# Nanobody substitutions against PTS lactose/cellobiose transporter subunit IIA

Target, PTS lactose/cellobiose transporter subunit IIA: MSFQIITEAGTAKSDAMEALYAAKDGNYDLAKEKMKSANETIGKASHAHFEVIQKEAQGEQLEFKVLFLHAEDQLLTTQTLILLVEELIAVHKKIDSK

Starting nanobody: QVQLQESGGGLVQAGGSLRLSCTYSGQTSSILEMGWFRQAPGKERETVATILMLLGAAQYADAVKGRFTISRDNAKDTVYLEMNSLKPEDTAVYYCASAYRLPRGGFDVNWGQGTQVTVSS

Modelled complex:
């Protein structure tokens, strides 16, 4: 589960950065496509995270706690990155429309 | 602490629709994720839908994809589950849950009281 969260957060991060670069080049269709992919992928990471913590709350032991903390950090930081990229794309669109 | 109040359950005929609501309160800035879970008699509790509260990114169990929609309304501190094309197999107690950050790190889960959804043929 922790590796799944890390992998999916990393993929979402990559897609978000590609979306930003596409927007900087004026390719807003590609930016929209990549942001959709980023949001879908981070949703999978969040779903996997929820499954882990609800099972831990029921008494299941969590192995590799340091790795899981890393996975949580990747989920949280990638969520923040996606939010900021969405705002930056909106700024580029606003600039281009003037 | 985060407090959850569910509503909107009931009896509906197959093919019908229901909208569940979950109002959250308390230390709501610590909530990372919310979701809907369900438990039918004699079965384990299963995930139905989850939503990442900051982005609105949603994920669904395969059994409900295309029929159910999870959404949030930040102004009302409420998460919704729109259930369409309901089947008798959807009959269960539906629970709202929140995953929230603990001050010393990590997360905990808080559960609502549950609301019964019954789909008759």
């Amino acid at each position: 589960m922790s590796f799944q969260i890390i992998t999916e957060a990393g993929t979402a991060k990559s897609d978000a950065m590609e979306a930003l670069y596409a927007a900087k080049d004026g390719n807003y269709d590609l930016a929209k496509e990549k942001m959709k992919s980023a949001n879908e992928t981070i949703g999978k990471a969040s779903h996997a995270h929820f499954e882990v913590i609800q099972k831990e709350a029921q008494g299941e032991q969590l192995e590799f706690k340091v790795l899981f903390l890393h996975a949580e950090d990747q989920l949280l930081t990638t969520q923040t990155l996606i939010l900021l990229v969405e705002e930056l794309i909106a700024v580029h669109k606003k600039i281009d429309s003037k | 602490q985060v407090q959850l109040q569910e509503s909107g359950g009931g009896l509906v005929q197959a093919g019908g629709s229901l909208r569940l609501s979950c109002t959250y309160s308390g230390q709501t800035s610590s909530i990372l994720e919310m979701g809907w879970f369900r438990q039918a008699p004699g079965k384990e509790r299963e995930t139905v839908a989850t939503i990442l509260m900051l982005l609105g990114a949603a994920q669904y169990a395969d059994a409900v994809k295309g029929r159910f929609t999870i959404s949030r309304d930040n102004a009302k501190d409420t998460v919704y589950l729109e259930m369409n094309s309901l089947k008798p197999e959807d009959t269960a107690v539906y629970y709202c849950a929140s995953a929230y950050r603990l001050p010393r790190g990590g997360f905990d889960v808080n559960w609502g009281q549950g609301t019964q959804v019954t789909v008759s043929s």

The site is a helical surface formed by target residues in the stretches Asn39 to Ala57 and Phe68 to Glu86. The nanobody meets it with all three CDRs and part of its framework. Residues are numbered sequentially along each chain, without an antibody numbering scheme.

All structures and effects on binding here are computed predictions, not measurements. Each step alters the reference, meaning the best design so far, and is compared with it. Substitutions are always in the nanobody.

## 1. Thr50Arg/Phe107Ile/Asp108Arg

Thr50Arg/Phe107Ile/Asp108Arg is predicted to be highly damaging. In the reference, CDR2 Thr50 hydrogen-bonds to target His47 and rests against target Phe50. In CDR3, Phe107 lies on the target's His49, Ile53, Glu72 and Leu76, while Asp108 has no steady partner. The variant has no reliable placement, perhaps because two interface positions change shape at once.

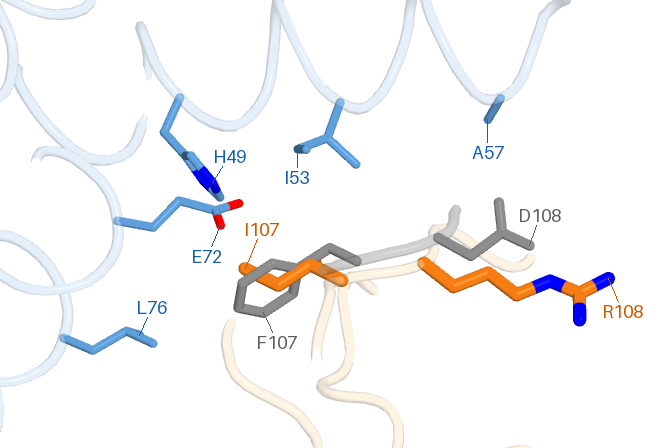
Phe107Ile and Asp108Arg near target His49, Ile53, Glu72 and Leu76, with old side chains gray, new ones orange and target residues blue. Only one of the repeated predictions is pictured each time, with dashes for its possible hydrogen bonds; only those that persist from model to model count as bonds in the text.

## 2. Leu54Ile/Leu55Phe/Phe107Leu

Predicted affinity is much lower with Leu54Ile/Leu55Phe/Phe107Leu. The two CDR2 leucines normally cover target Gln79 and Leu83, and Leu55 also reaches target Ile82. All three replacements are hydrophobic, including the one in CDR3, yet the binding mode becomes uncertain. Shape may matter as much as nonpolar character.

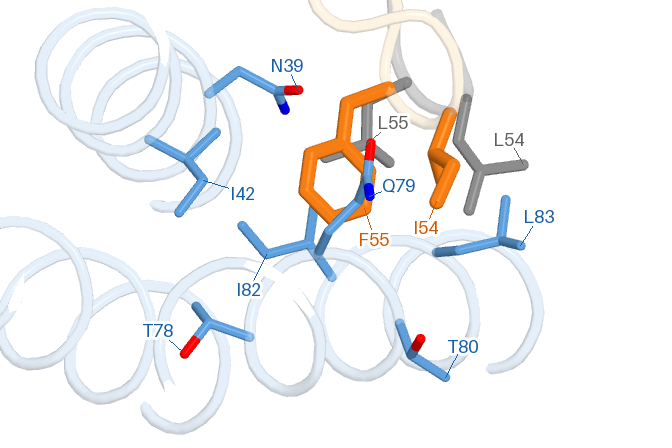
Leu55Phe and Leu54Ile near target Gln79, Ile82 and Leu83, with the variant overlaid on the reference pose.

## 3. Met34Tyr/Thr50Leu/Leu55Arg

Met34Tyr/Thr50Leu/Leu55Arg is predicted to be strongly deleterious. CDR1 Met34 only grazes target Phe50, but leucine at 50 removes a hydrogen-bonding hydroxyl, and arginine at 55 brings charge to the target's nonpolar Ile82 and Leu83. Any of these could explain why no convincing complex emerges.

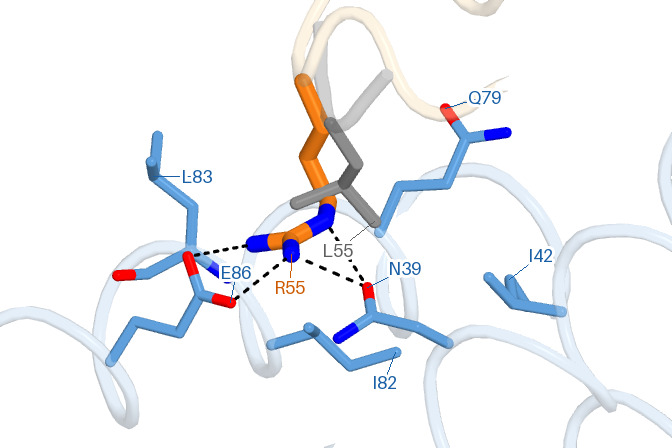
Leu55Arg with target Ile42, Gln79, Ile82 and Leu83.

## 4. Ser98Leu

Ser98Leu is predicted to be neutral. Serine and leucine alike only brush target Phe50 from this CDR3 position, so the larger side chain appears to add little. An internal hydrogen bond aside, which is not assessed here, the interface changes little, apart from the loss of one listed hydrogen bond from framework Thr47. The reference is unchanged.

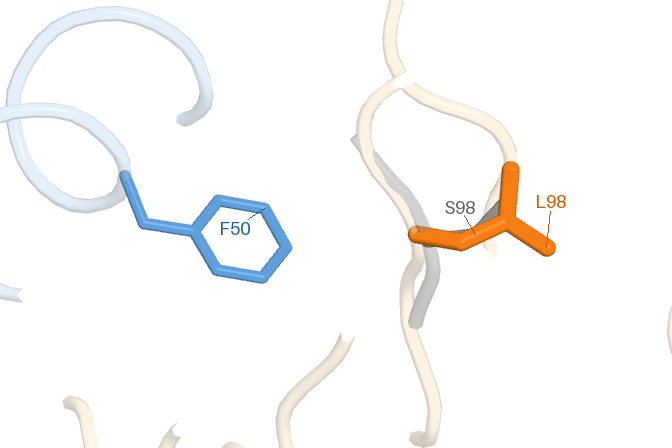
Ser98Leu beside target Phe50.

## 5. Leu52Ile/Leu55Tyr/Gly106Leu

Leu52Ile/Leu55Tyr/Gly106Leu lowers predicted affinity sharply. CDR2 Leu52 sits against target Ile42, Ser46 and Gln79, and altering it together with Leu55 reshapes much of that loop's hydrophobic face. Gly106 has no lasting target contact, though replacing it could restrict the CDR3 backbone. The variant cannot be placed with confidence.

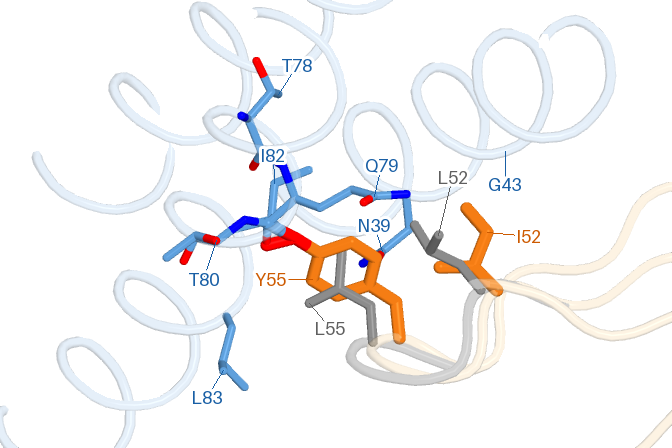
Leu55Tyr and Leu52Ile near target Gly43, Gln79, Ile82 and Leu83.

## 6. Ser98Asp/Arg101Leu/Phe107Tyr

The CDR3 combination Ser98Asp/Arg101Leu/Phe107Tyr is predicted to be very damaging. Ser98 and Arg101 lie at the fringes of target Phe50 and Leu76, respectively, whereas Phe107 is well engaged. The loop becomes more negative and its ring gains a hydroxyl, but without a dependable structure the cause stays open.

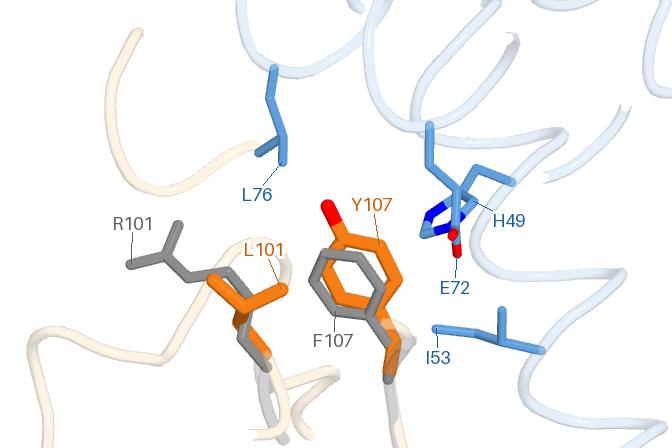
Phe107Tyr and Arg101Leu with target His49, Ile53, Glu72 and Leu76.

## 7. Thr50Ile

Thr50Ile alone gives much lower predicted affinity, and the complex is no longer well defined. Isoleucine keeps threonine's branching but swaps its hydroxyl for a larger hydrocarbon group that cannot hydrogen-bond to target His47. This suggests a need for a small polar residue, consistent with the arginine and leucine variants, although size and polarity are not separated.

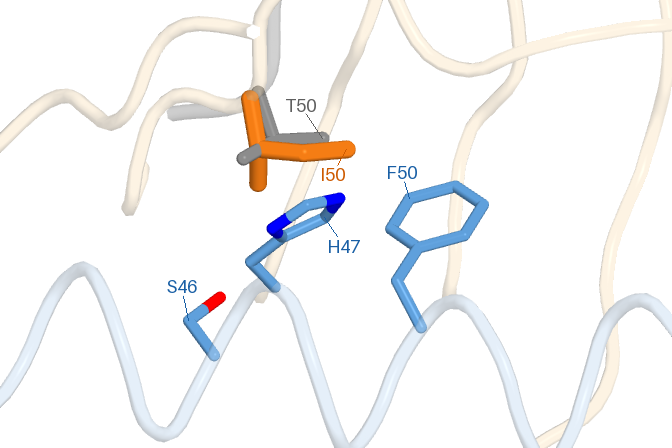
Thr50Ile with target Ser46, His47 and Phe50.

## 8. Thr50Glu/Leu55Val/Arg101Ser

Thr50Glu/Leu55Val/Arg101Ser is predicted to be deleterious, though less severely than Thr50Ile. Glutamate is polar but longer than threonine and charged, while valine may fall short of target Ile82 and Leu83. Serine replaces an arginine with little target contact. The pose is uncertain, so nothing explains the milder loss.

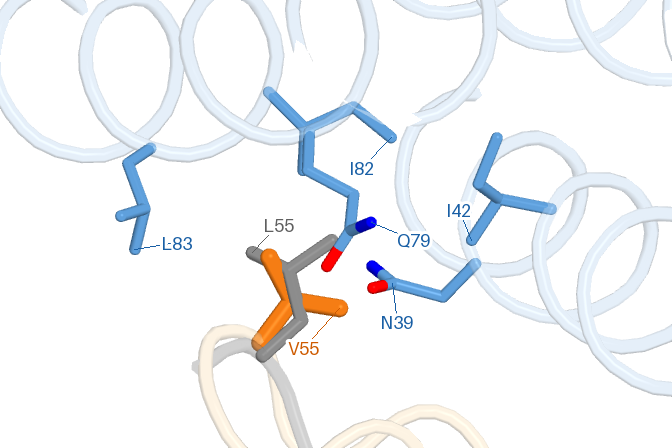
Leu55Val near target Gln79, Ile82 and Leu83.

## 9. Phe107Arg

Phe107Arg is predicted to be advantageous. The phenylalanine lay against target Glu72 without complementing its charge, and arginine now forms a salt bridge with it. The new side chain keeps target Ile53 and reaches target Phe68, giving up His49 and Leu76. Charge pairing plausibly drives the gain.

Elsewhere, nanobody Thr50 now hydrogen-bonds to target Ser46 and leaves target Phe50. Nanobody Glu33 trades its bond to target Ser46 for one to the target's Phe50 backbone, and framework Thr47 bonds to target His47. This variant becomes the reference.

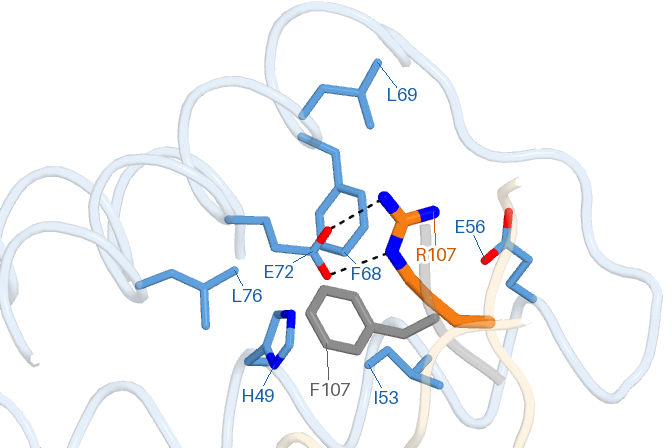
Phe107Arg with target His49, Ile53, Phe68, Glu72 and Leu76.

## 10. Leu32His/Ala99Leu/Arg107Leu

With Leu32His/Ala99Leu/Arg107Leu, predicted affinity falls steeply. CDR1 Leu32 normally rests on target His49 and Leu76, and CDR3 Ala99 on target Phe50 and Ile53. The variant makes the first more polar, enlarges the second and removes the charge that pairs with target Glu72. It has no clear binding mode to show which matters most.

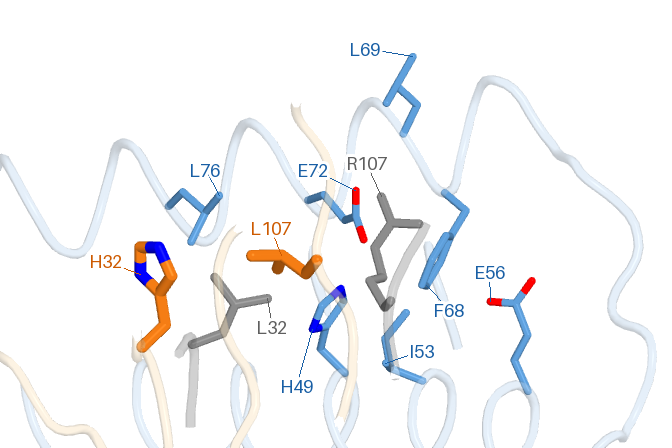
Arg107Leu and Leu32His near target His49, Ile53, Glu72 and Leu76.

## 11. Leu32Phe/Ala99Lys/Arg107Phe

Leu32Phe/Ala99Lys/Arg107Phe is predicted to be tolerated, with little net change. Nanobody Phe107 returns to target His49, Glu72 and Leu76 without a salt bridge, while Phe32 spreads over target Leu75, Leu76 and Gln79. Nanobody Lys99 hydrogen-bonds to target Ser46 and His49, the latter released by Glu33, and framework Phe37 and Arg45 engage target Gln54. These additions may offset the lost charge pair. The substitutions are not carried forward.

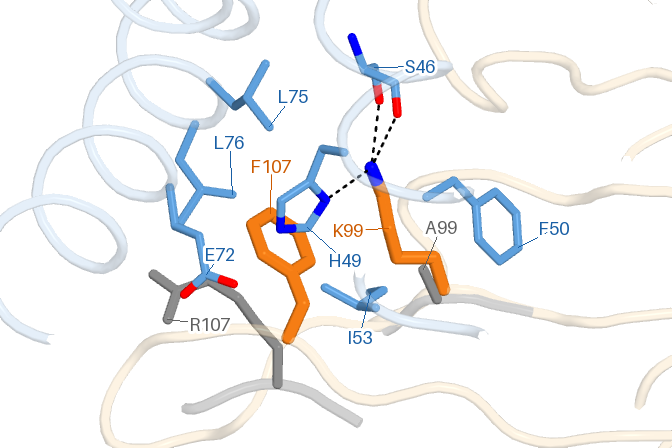
Arg107Phe and Ala99Lys with target Ser46, His49, Phe50 and Glu72, with the reference nanobody overlaid on the new pose.

## 12. Glu33Pro/Arg107Tyr/Asp108Pro

Glu33Pro/Arg107Tyr/Asp108Pro is predicted to be severely deleterious. Proline cannot reproduce the hydrogen bonds from CDR1 Glu33 to target His49 and the Phe50 backbone, and tyrosine cannot form a salt bridge with target Glu72. The prolines may also distort both loops, and no credible pose remains.

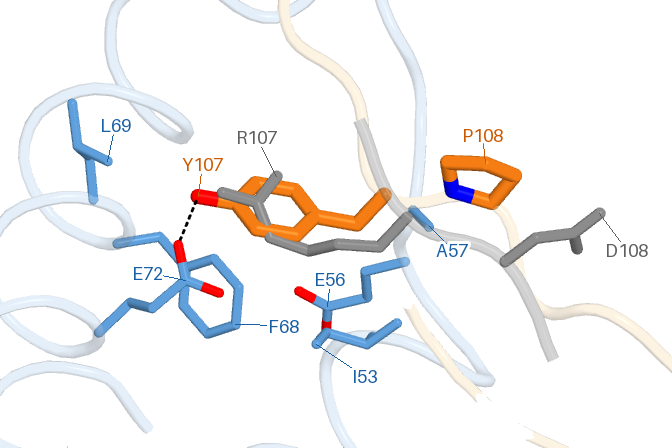
Arg107Tyr and Asp108Pro near target Ile53, Ala57, Phe68 and Glu72.

## 13. Glu33Asn/Ala99Arg/Arg107Phe

Predicted affinity is far lower for Glu33Asn/Ala99Arg/Arg107Phe, whose placement is unresolved. The salt-bridging arginine is removed, and another replaces the alanine facing target Phe50 and Ile53. Lysine was tolerated at 99 with Glu33 present, so a basic residue there might depend on that acid. Arginine's broader tip is another possible cause.

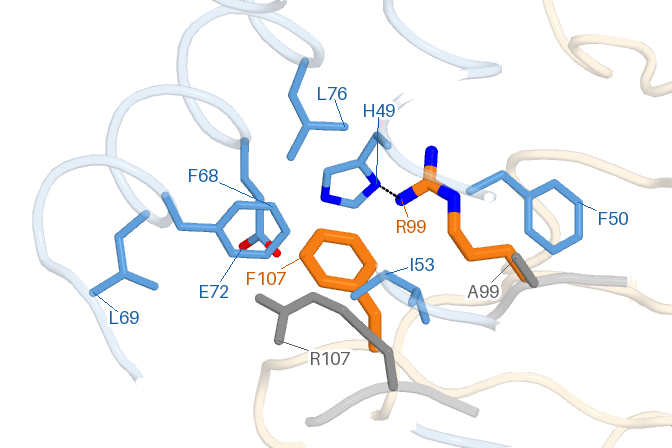
Arg107Phe and Ala99Arg with target His49, Phe50, Ile53 and Glu72.

## 14. Leu32Tyr/Gly35Arg/Arg101Trp

Leu32Tyr/Gly35Arg/Arg101Trp is predicted to be heavily damaging. CDR1 Gly35 just reaches target Phe50, and there may be no room for arginine. Large rings also replace Leu32 and the peripheral Arg101, both near target Leu76. Crowding is plausible, but the modelled complex is too uncertain to confirm it.

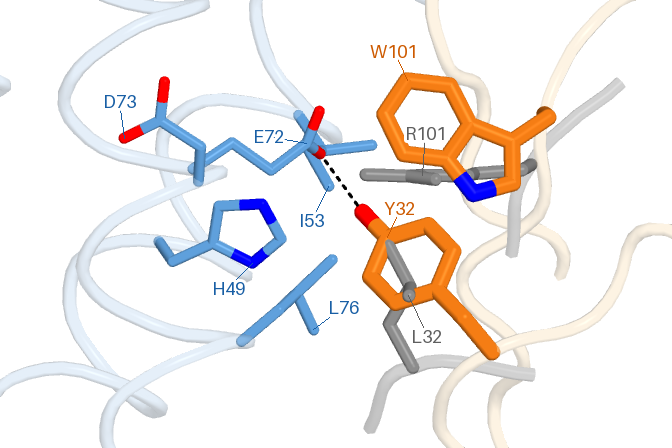
Leu32Tyr and Arg101Trp near target His49, Glu72 and Leu76.

## 15. Ile51Glu/Leu55Arg/Ala99Glu

Ile51Glu/Leu55Arg/Ala99Glu brings a large drop in predicted affinity, with no settled pose. CDR2 Ile51 has only slight contact with target Ser46 but may support its own loop. Charges at 55 and 99 replace nonpolar contacts with the target's Ile82/Leu83 and Phe50/Ile53 patches, where shedding water could be costly.

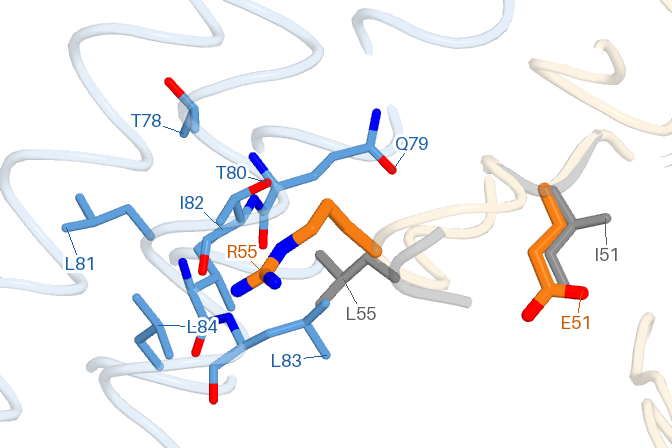
Leu55Arg and Ile51Glu with target Gln79, Ile82 and Leu83, with the variant superposed on the reference pose.

## 16. Leu52Val/Leu54Asn/Leu55Arg

Leu52Val/Leu54Asn/Leu55Arg is predicted to be strongly deleterious. In the reference, these CDR2 leucines together cover target Ile42, Ser46, Leu75, Gln79, Ile82 and Leu83. Shortening one and making the others polar probably dismantles that hydrophobic cluster, and the nanobody finds no consistent position.

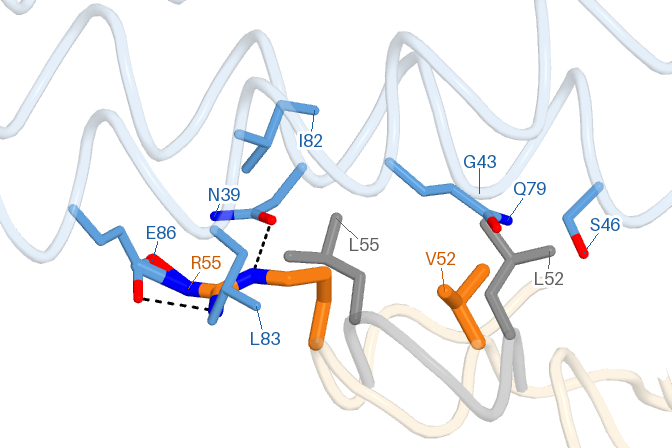
Leu55Arg and Leu52Val near target Ser46, Gln79, Ile82 and Leu83.

## 17. Thr50His/Gln59Glu/Val109Ser

For Thr50His/Gln59Glu/Val109Ser, predicted affinity is much lower and the pose doubtful. Histidine is bulkier than the threonine bonded to target Ser46, and serine offers less nonpolar surface than CDR3 Val109, which meets target Phe50, Ile53 and Gln54. Glutamate at CDR2 position 59 could in principle pair with target Lys44, but no benefit shows in this combination.

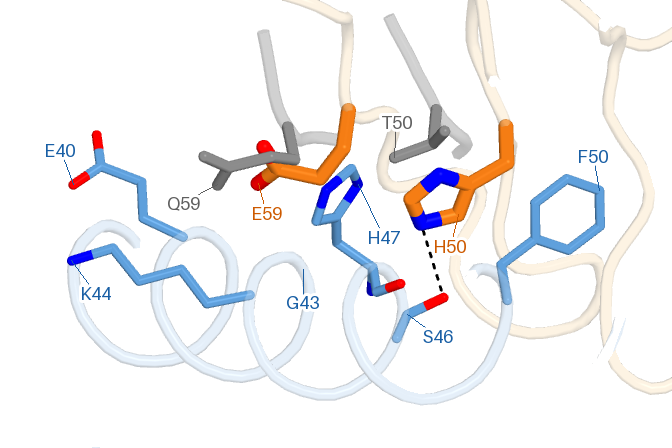
Thr50His and Gln59Glu with target Lys44, Ser46, His47 and Phe50.

## 18. Glu33Asn/Gly35Ala/Asp108Ser

Glu33Asn/Gly35Ala/Asp108Ser is predicted to be highly beneficial. Nanobody Asn33 keeps the hydrogen bond to target His49 and the contact with target Phe50, while its bond to the target backbone moves from Phe50 to Ser46. Ala35 adds a methyl group against target Phe50, which glycine hardly reached. Ser108, like aspartate, only skims target Ile53 and Ala57. Nanobody Thr50 also settles against target Ser46 and His47, bonding to the latter's backbone.

Closer packing and the removal of two negative charges may both help, but no single substitution can take the credit. Asn33 also appears in the much poorer step 13 variant, so context evidently matters. All three are carried into the new reference.

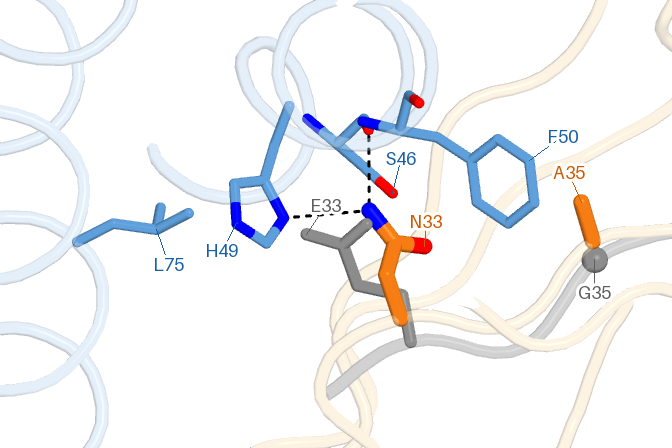
Glu33Asn and Gly35Ala with target Ser46, His49, Phe50 and Leu75.

## 19. Met53Pro/Ala58Ile/Arg107Ile

Met53Pro/Ala58Ile/Arg107Ile is predicted to be very damaging. CDR2 Met53 and Ala58 make only glancing contact with target Gln79 and Gly43, respectively, but proline could bend the loop that carries the leucines. Isoleucine at 107 cannot pair with target Glu72. No trustworthy structure is available to separate these effects.

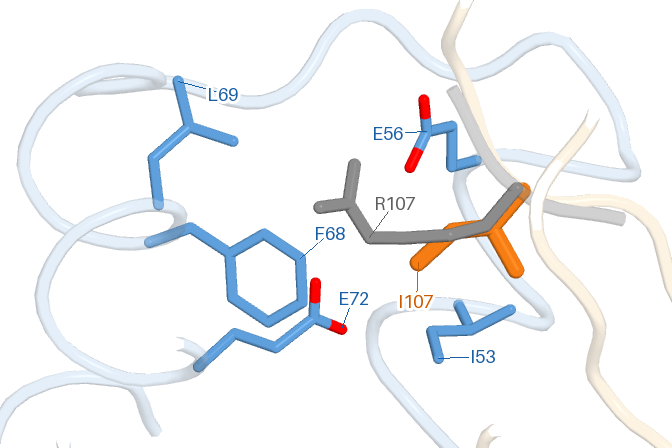
Arg107Ile near target Ile53, Phe68 and Glu72, with the variant overlaid on the reference pose.

## The best design and what the target favors

The best design comes from step 18 and carries Glu33Asn/Gly35Ala/Phe107Arg/Asp108Ser. Its predicted affinity is much higher than that of the starting nanobody, and its interface is modelled with confidence.

Final nanobody: QVQLQESGGGLVQAGGSLRLSCTYSGQTSSILNMAWFRQAPGKERETVATILMLLGAAQYADAVKGRFTISRDNAKDTVYLEMNSLKPEDTAVYYCASAYRLPRGGRSVNWGQGTQVTVSS

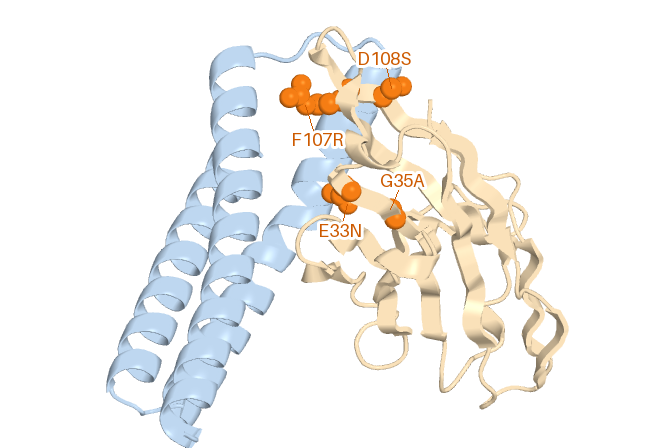
The whole final complex, with the target pale blue, the nanobody pale orange and side chains that differ from the start as orange spheres.

The predictions favor a nonpolar surround for target Phe50, supplied by nanobody Ala35, Phe37, Ala97, Ala99 and Val109. Beside it they favor compact hydrogen-bonding residues, with Thr50 facing target Ser46 and His47, and Asn33 facing the target's Ser46 backbone and His49. At nanobody position 107 they favor arginine, which spans target Ile53 and Phe68 and pairs with Glu72. Leucines at 52, 54 and 55 cover the hydrophobic surface around target Gln79, and a nonpolar residue at 32 covers target Leu76.

The predictions argue against enlarging nanobody Thr50, changing the CDR2 leucines, putting prolines or a bulky residue at 35 into the loops' sensitive positions, or removing Arg107 without compensating contacts. Only Thr50Ile and Phe107Arg isolate an effect on predicted affinity, so the other preferences are inferences from combined substitutions and modelled contacts.